Side-chain changes in a minibinder against a Helicobacter pylori DUF874 family protein

The starting design is a 92-residue minibinder that lays its first helix across a helical stretch and neighbouring strands of the target, a DUF874 family protein from Helicobacter pylori. A loop and the second helix follow the strands. Every structure and outcome here is a computed prediction, with no assay behind it.

Target sequence: EANKSGIELEQERQKTEQERQKTNKSEIELEQERQKTNKSGIELANSQIKAEQERQKTEQEKQKANKSAIELEQQKQKTINTQRDLIKEQKDFIKETEQNCQEKHGQLFIKKARIKTGITTGIAIEVEAEC

Starting binder: GKSHYKALLPIDQEIFEILIYFLRKMKASGSGDIDDLKENLKALKKLKKQAKKNMKEAEDEEDPDEEIIEEFEELIEMIDEAIELAEEIINQ

Backbone model:
Amino acid sequence: EANKSGIELEQERQKTEQERQKTNKSEIELEQERQKTNKSGIELANSQIKAEQERQKTEQEKQKANKSAIELEQQKQKTINTQRDLIKEQKDFIKETEQNCQEKHGQLFIKKARIKTGITTGIAIEVEAEC
Amino acid sequence: GKSHYKALLPIDQEIFEILIYFLRKMKASGSGDIDDLKENLKALKKLKKQAKKNMKEAEDEEDPDEEIIEEFEELIEMIDEAIELAEEIINQ
Repeated sequence: EANKSGIELEQERQKTEQERQKTNKSEIELEQERQKTNKSGIELANSQIKAEQERQKTEQEKQKANKSAIELEQQKQKTINTQRDLIKEQKDFIKETEQNCQEKHGQLFIKKARIKTGITTGIAIEVEAEC
Repeated sequence: GKSHYKALLPIDQEIFEILIYFLRKMKASGSGDIDDLKENLKALKKLKKQAKKNMKEAEDEEDPDEEIIEEFEELIEMIDEAIELAEEIINQ
């Protein structure tokens, strides 16, 4: 009778210890799931930061391309203005040279009409004339 | 865009008009330097090739401008006239 009661008490203590171990295991598993959730949240935040950095990089490249396009257009306009001035000067030179040669009772001869090409200056004509 | 061709094409046409004027004067008087004309032929052929390339680019644009293409065709005809004049002087 006393031995049977001691056995029942020990069995109840073992059951209580098994329930405590089960509770501890469940708490560990819950903490592991919380850590997985936090890790996923950190990875999402890092992905969002990386995506924003790529957007900023793309915008900077767009701004560089726009600046280069503006500089090219400015250079083209400068070439156009230079070529218009050169054409006017050449027409004036032809007129003056023909008039001077006629006043001397000579005949105008063109010895050279050299084409000059430059990347930034465009097309020009270098003339060598004699009277 | 295509607006830069609109500004440059009349300028290039005027330059080739001036060149053609000088070449006609050389032909009439027989006064031109043959070695200079041979160098001009090389330059003219390069310029013709570039003008054809630029016309091709204008034709391949999303909305081609027919006036610009016609202006390129006129420019190429002027370059061809200059080439023909230079060759006639050299062969005389």

Along the binder's first helix, Ile11, Ile15 and Phe22 meet target isoleucines, and Glu14 pairs with target Lys91. In the second helix, Asp36 pairs with target Arg114, and Asn40 hydrogen bonds to the target backbone at Ala113 and Ile115. Below, residues numbered up to 47 are the binder's and higher ones are the target's. Each mutant is built on and compared with the parent sequence, meaning the best design so far.

The first mutant changes phenylalanine 22 to leucine and asparagine 40 to leucine, and the modelled complex appears about as stable as with the parent sequence. Leu22 keeps target Ile94, Ile110 and Val127 but gives up Ala113 and Ile125. Leu40 still touches Ile115, though its hydrocarbon side chain cannot make the backbone hydrogen bonds. The changes could be neutral or could offset each other, and neither is kept.

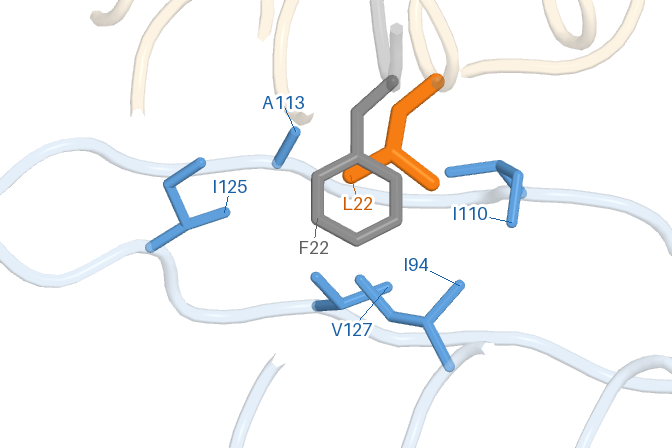
Phenylalanine 22 to leucine near target Ile94, Ile110 and Val127, with the old side chain gray, the new one orange and target residues blue. These views use one predicted model apiece and draw its polar contacts as dashes; the description keeps to bonds found in a majority of the models.

A mutant with isoleucine 18 to tyrosine, methionine 26 to serine and serine 31 to phenylalanine is set against the parent sequence, and its predicted binding is far inferior. It has no reliable placement on the target. Serine may be too small to replace Met26 against Ile110, and phenylalanine lacks the hydroxyl of Ser31, which bonds to that residue's backbone, but no single change can be blamed.

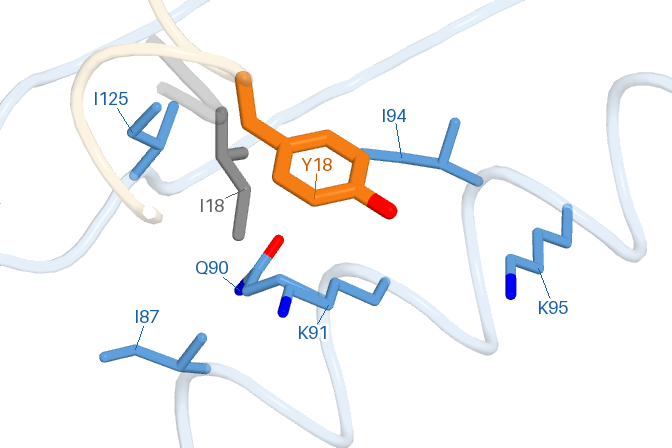
Isoleucine 18 to tyrosine, with target Ile87, Lys91, Ile94 and Ile125.

Changing leucine 8 to phenylalanine, methionine 26 to aspartate and glutamate 39 to aspartate is predicted to make the binder much less potent. The docking is again uncertain. Leu8 lay against target Ile80, and Glu39 had no lasting contact. A charge where Met26 covered Ile110 is a plausible culprit, since burying a carboxylate is costly.

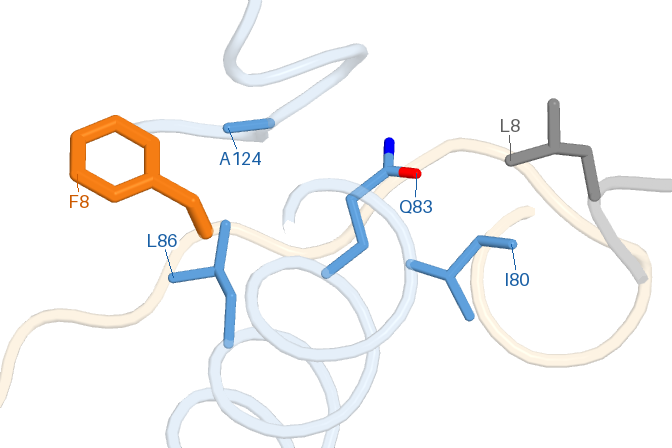
Leucine 8 to phenylalanine, overlaid on the parent's pose, with target Ile80, Gln83 and Leu86.

With phenylalanine 22 to leucine alone, predicted binding surpasses that of the parent sequence. Leu22 rests against target Ile94, Ile110 and Ala113, while binder Leu19 now reaches Ala113 and Ala7 meets Ile80. Leucine touches less than the ring did, so the gain may come from an easier fit. It also suggests that losing Asn40 cancelled this benefit in the first mutant. This becomes the parent sequence.

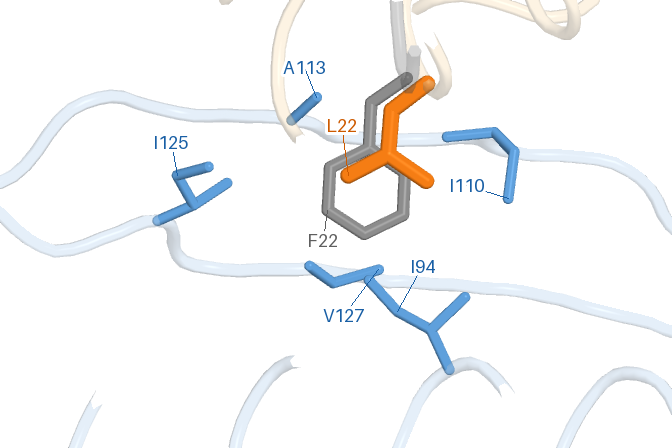
Phenylalanine 22 to leucine, with target Ile94, Ile110, Ala113, Ile125 and Val127.

Carrying glutamate 14 to aspartate, leucine 22 to aspartate and lysine 25 to glutamine, the complex is predicted to be far less stable. No dependable binding geometry emerges. Asp22 would put a charge between target Ile94 and Ile110, and the shorter Asp14 may struggle to reach Lys91. Lys25 only grazed the target, making it a weaker suspect.

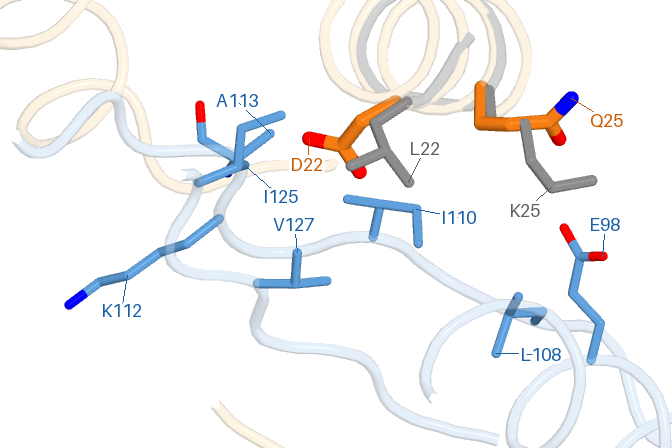
Leucine 22 to aspartate and lysine 25 to glutamine, overlaid on the parent's pose, with target Glu98, Ile110 and Val127.

The leucine 47 to glutamine mutant is indistinguishable from the parent sequence in computed binding. This second-helix position loses target Ile115 but keeps Ile123. It probably lies near the rim, where glutamine can offer its methylenes while leaving its amide in water. Leucine stays.

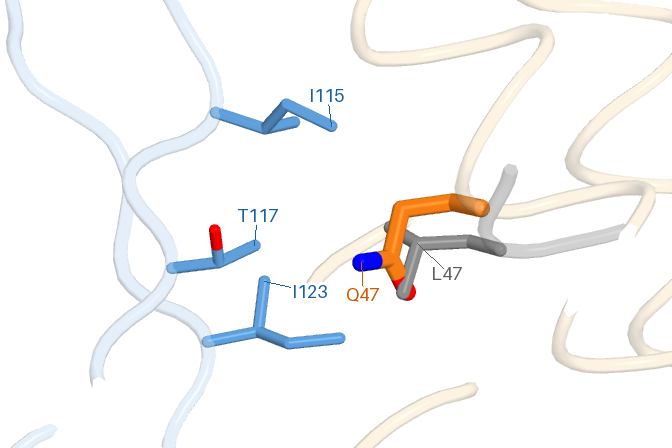
Leucine 47 to glutamine, with target Ile115, Thr117 and Ile123.

Isoleucine 18 to leucine is expected to leave the binder about equally potent. The side chain trades target Lys91 for Gln90 and Ile94 and keeps Ile125. Binder Lys25 gains a salt bridge to Glu98, while Ile11 and Glu14 lose Ile87. A hydrophobe of the same size seems merely to redistribute the packing, and it is not adopted.

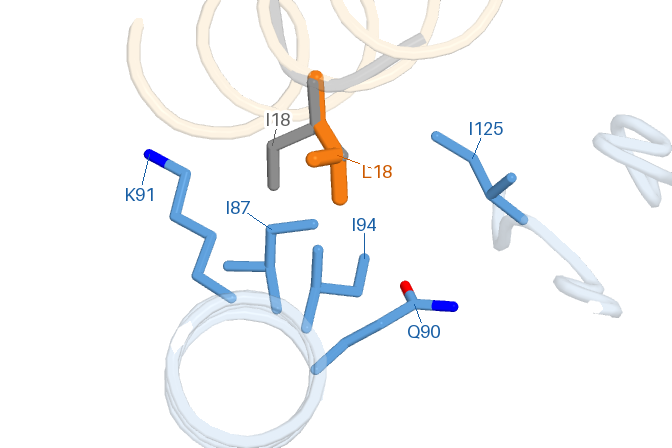
Isoleucine 18 to leucine, with target Gln90, Lys91, Ile94 and Ile125.

With alanine 7 to methionine and alanine 43 to valine, predicted binding resembles that of the parent sequence. Val43 reaches target Ile115, but Met7 loses alanine's contact with Ile80 and finds no steady replacement. The added bulk brings no net benefit, so both alanines remain.

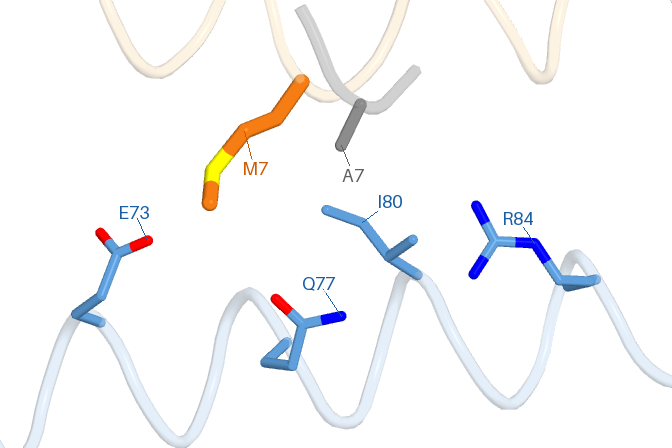
Alanine 7 to methionine, with target Glu73, Gln77, Ile80 and Arg84.

Carrying leucine 22 to threonine, glutamate 39 to serine and asparagine 40 to leucine, the modelled complex appears far less stable. Its arrangement is too uncertain to read contacts from. The first mutant held together with Leu40, which points toward the other changes. Glu39 only brushed target Arg114, so I suspect threonine, which is short, polar and less suited to a helix, in the hydrophobic site by Ile94 and Ile110.

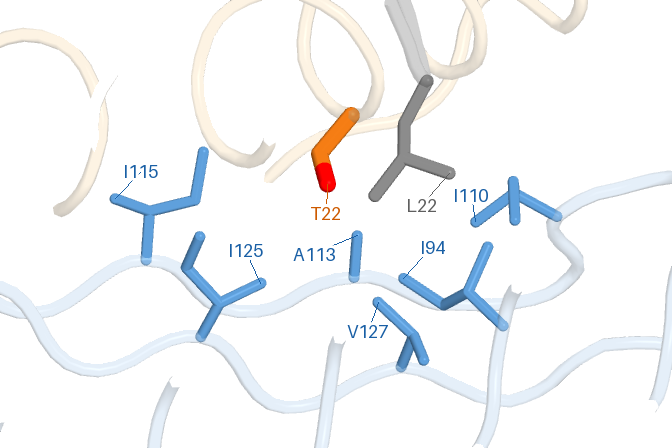
Leucine 22 to threonine, with target Ile94, Ile110, Ala113 and Val127.

The mutant with histidine 4 to leucine and isoleucine 18 to phenylalanine is set against the parent sequence, and its predicted binding is superior. His4 only skimmed the target helix, whereas Leu4 settles against Lys76, Thr79 and Ile80. Phe18 leaves Ile125 and spreads over Ile87, Gln90, Lys91 and Ile94, and binder Lys25 pairs with Glu98. Both changes plausibly bury more nonpolar surface, though their shares cannot be separated. Both enter the parent sequence.

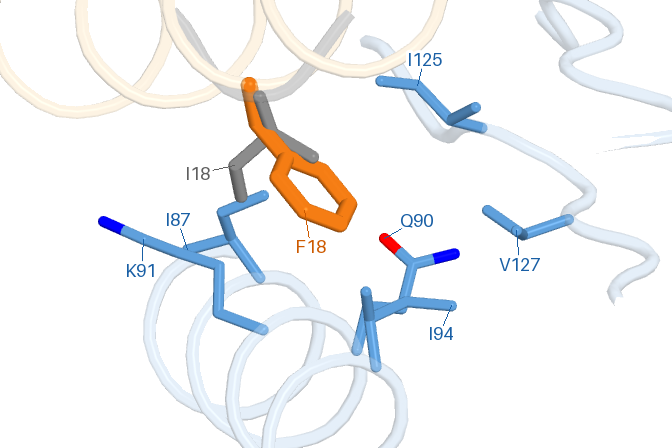
Isoleucine 18 to phenylalanine, with target Ile87, Gln90, Lys91 and Ile94.

Leucine 8 to glutamine with serine 31 to threonine should, by prediction, leave potency about equal. In the loop, Thr31 preserves the hydrogen bond to the target's Ile110 backbone and adds contact with Phe109, probably through its methyl group. Gln8 loses leucine's hold on Ile80 and Gln83 and just grazes Lys76. Gain and loss may balance, and the parent sequence stands.

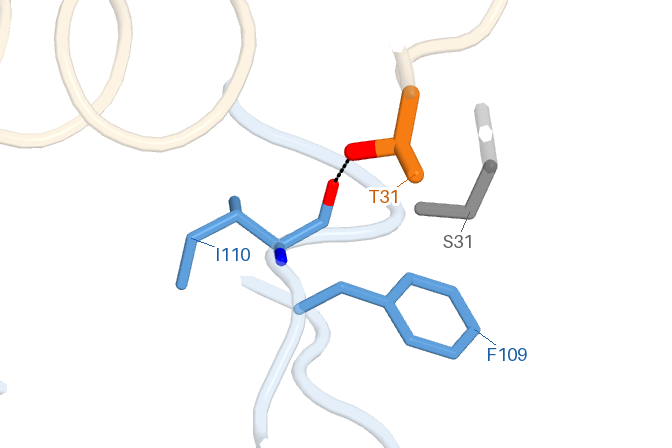
Serine 31 to threonine, with target Phe109 and Ile110.

With methionine 26 to phenylalanine, aspartate 36 to alanine and glutamate 39 to alanine, computed binding stays close to that of the parent sequence. Phe26 keeps target Ile110 and Lys112 and adds Lys111. The salt bridge from position 36 to Arg114 disappears, as does Ser31's hydrogen bond. Either these polar contacts contribute little or the ring compensates for them. None of the changes is retained.

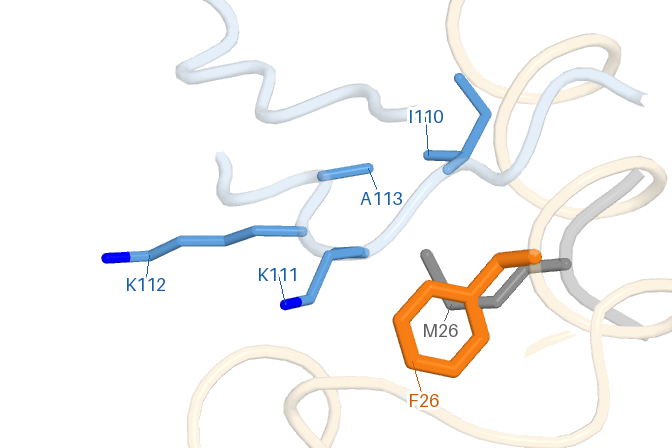
Methionine 26 to phenylalanine, with target Ile110, Lys111, Lys112 and Ala113.

Carrying leucine 8 to glutamine, aspartate 12 to asparagine and serine 31 to threonine, the complex is predicted to be more stable than with the parent sequence. Gln8 now lies against target Ile80 and hydrogen bonds to Gln83, Thr31 meets Phe109, and Phe18 adds Ile125. The other two changes were neutral as a pair, so Asn12 makes the difference in this background. It only brushes Gln83 and Ile123, so its own contacts explain little, but removing a charge beside Ile123 may help the helix settle. All three are carried forward.

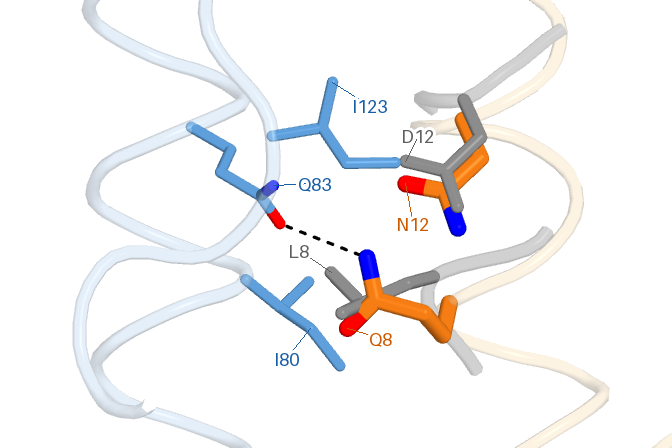
Leucine 8 to glutamine and aspartate 12 to asparagine, with target Ile80, Gln83 and Ile123.

A mutant with isoleucine 11 to histidine and asparagine 12 to leucine proves far inferior to the parent sequence in predicted binding. His11 keeps target Arg84 and trades Gln83 for Ile80, while Leu12 leans on Ile123. Binder Gln8 loses its hydrogen bond, Leu4 loses Lys76 and Glu14 loses Ile87. That suggests a poorer seating of the first helix, although either change could cause it.

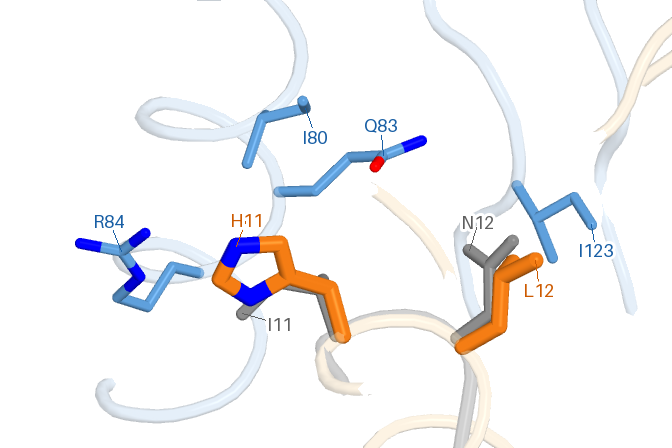
Isoleucine 11 to histidine and asparagine 12 to leucine, with target Ile80, Gln83, Arg84 and Ile123.

Asparagine 40 to aspartate is predicted to make the binder less potent. Asp40 gains a salt bridge to target Arg114 and keeps the backbone hydrogen bond to Ile115, but loses the one to Ala113. Farther away, binder Gln8 lets go of Ile80 and Gln83. Asparagine's amide both donates and accepts hydrogen bonds, whereas a carboxylate only accepts, and the new charge pair apparently cannot make up for that. Asn40 stays.

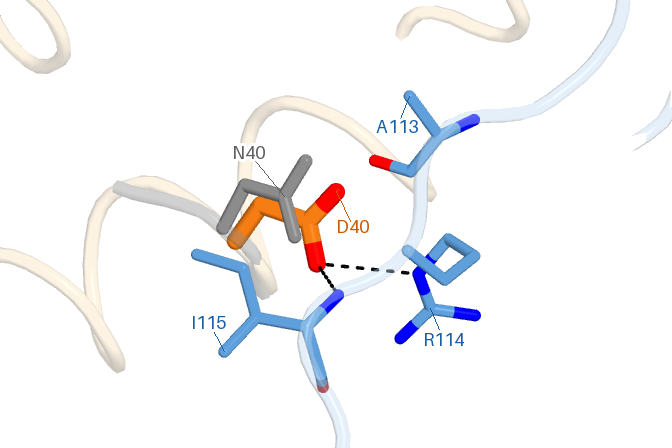
Asparagine 40 to aspartate, with target Ala113, Arg114 and Ile115.

With glutamate 39 to tyrosine and asparagine 40 to tryptophan, predicted binding trails the parent sequence by a wide margin. The binder cannot be placed with confidence. Glu39 lay along target Arg114 and Asn40 sat right against the strand backbone, so large rings may crowd this spot while also sacrificing asparagine's paired hydrogen bonds.

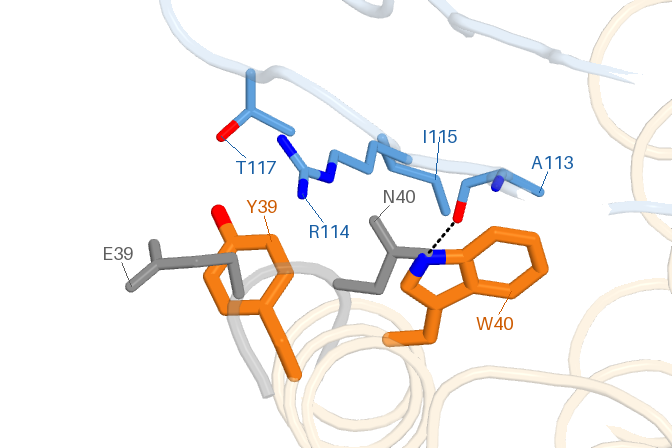
Glutamate 39 to tyrosine and asparagine 40 to tryptophan, with target Ala113, Arg114, Ile115 and Thr117.

Carrying isoleucine 11 to phenylalanine and asparagine 40 to lysine, the modelled complex appears much less stable, and no trustworthy pose results. Lysine cannot mimic the amide and would bring positive charge beside target Arg114. Phenylalanine may also be too bulky where Ile11 met Gln83 and Arg84.

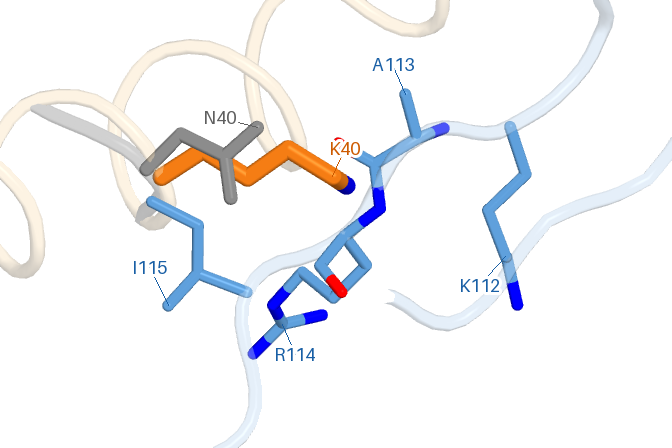
Asparagine 40 to lysine, overlaid on the parent's pose, with target Lys112, Ala113, Arg114 and Ile115.

The mutant with leucine 4 to methionine and asparagine 40 to glutamine is set against the parent sequence, and its computed binding is far inferior. Met4 touches target Lys76 just as leucine did. Gln40 keeps the hydrogen bond to Ile115 but misses Ala113, and binder Phe16 and Leu19 lose Ile123 and Ile125 respectively. The extra methylene probably misplaces the amide, though Met4 may share the blame.

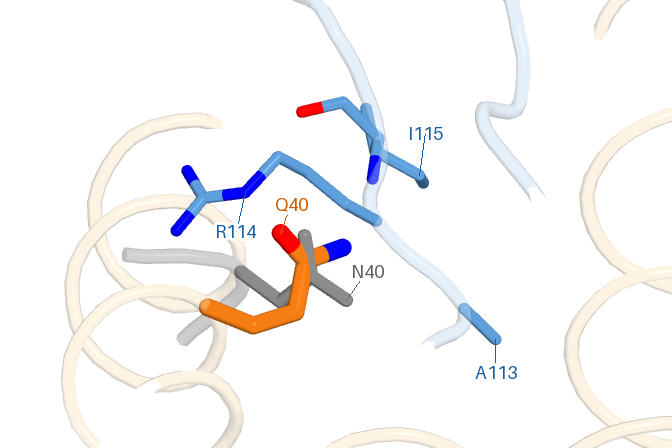
Asparagine 40 to glutamine, with target Ala113, Arg114 and Ile115.

The best design overall therefore carries histidine 4 to leucine, leucine 8 to glutamine, aspartate 12 to asparagine, isoleucine 18 to phenylalanine, phenylalanine 22 to leucine and serine 31 to threonine. It is predicted to bind far better than the starting design, with a confidently modelled interface.

Final binder: GKSLYKAQLPINQEIFEFLIYLLRKMKASGTGDIDDLKENLKALKKLKKQAKKNMKEAEDEEDPDEEIIEEFEELIEMIDEAIELAEEIINQ

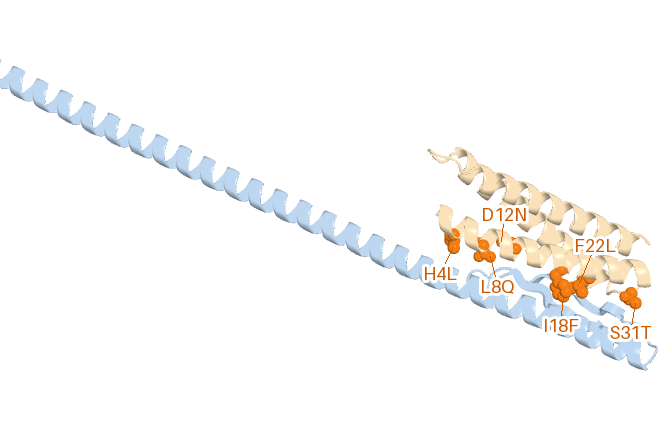
The whole final complex, with the target pale blue, the binder pale orange and side chains that differ from the start as orange spheres.

For this target, the predictions favor a hydrophobic first-helix face covering Ile87, Ile94, Ile110, Ile123 and Ile125. On the binder, that means leucine at 22, phenylalanine at 18 and a sizeable nonpolar side chain at 26, supported by the untested Ile15, Phe16 and Leu19. Toward the N-terminus they favor Leu4, Gln8, Ile11 and Asn12, with Glu14 and Lys25 farther along pairing with target Lys91 and Glu98. Along the strands, they favor a small hydroxyl side chain at 31 and, especially, asparagine at 40 to bridge the backbone of Ala113 and Ile115. Positions 7, 36, 43 and 47 look more forgiving. Avoid replacing Asn40, even for a new salt bridge, and be wary of small polar or acidic residues at 22 and 26 and of rings at 11, although those last warnings rest on mutants with several changes at once.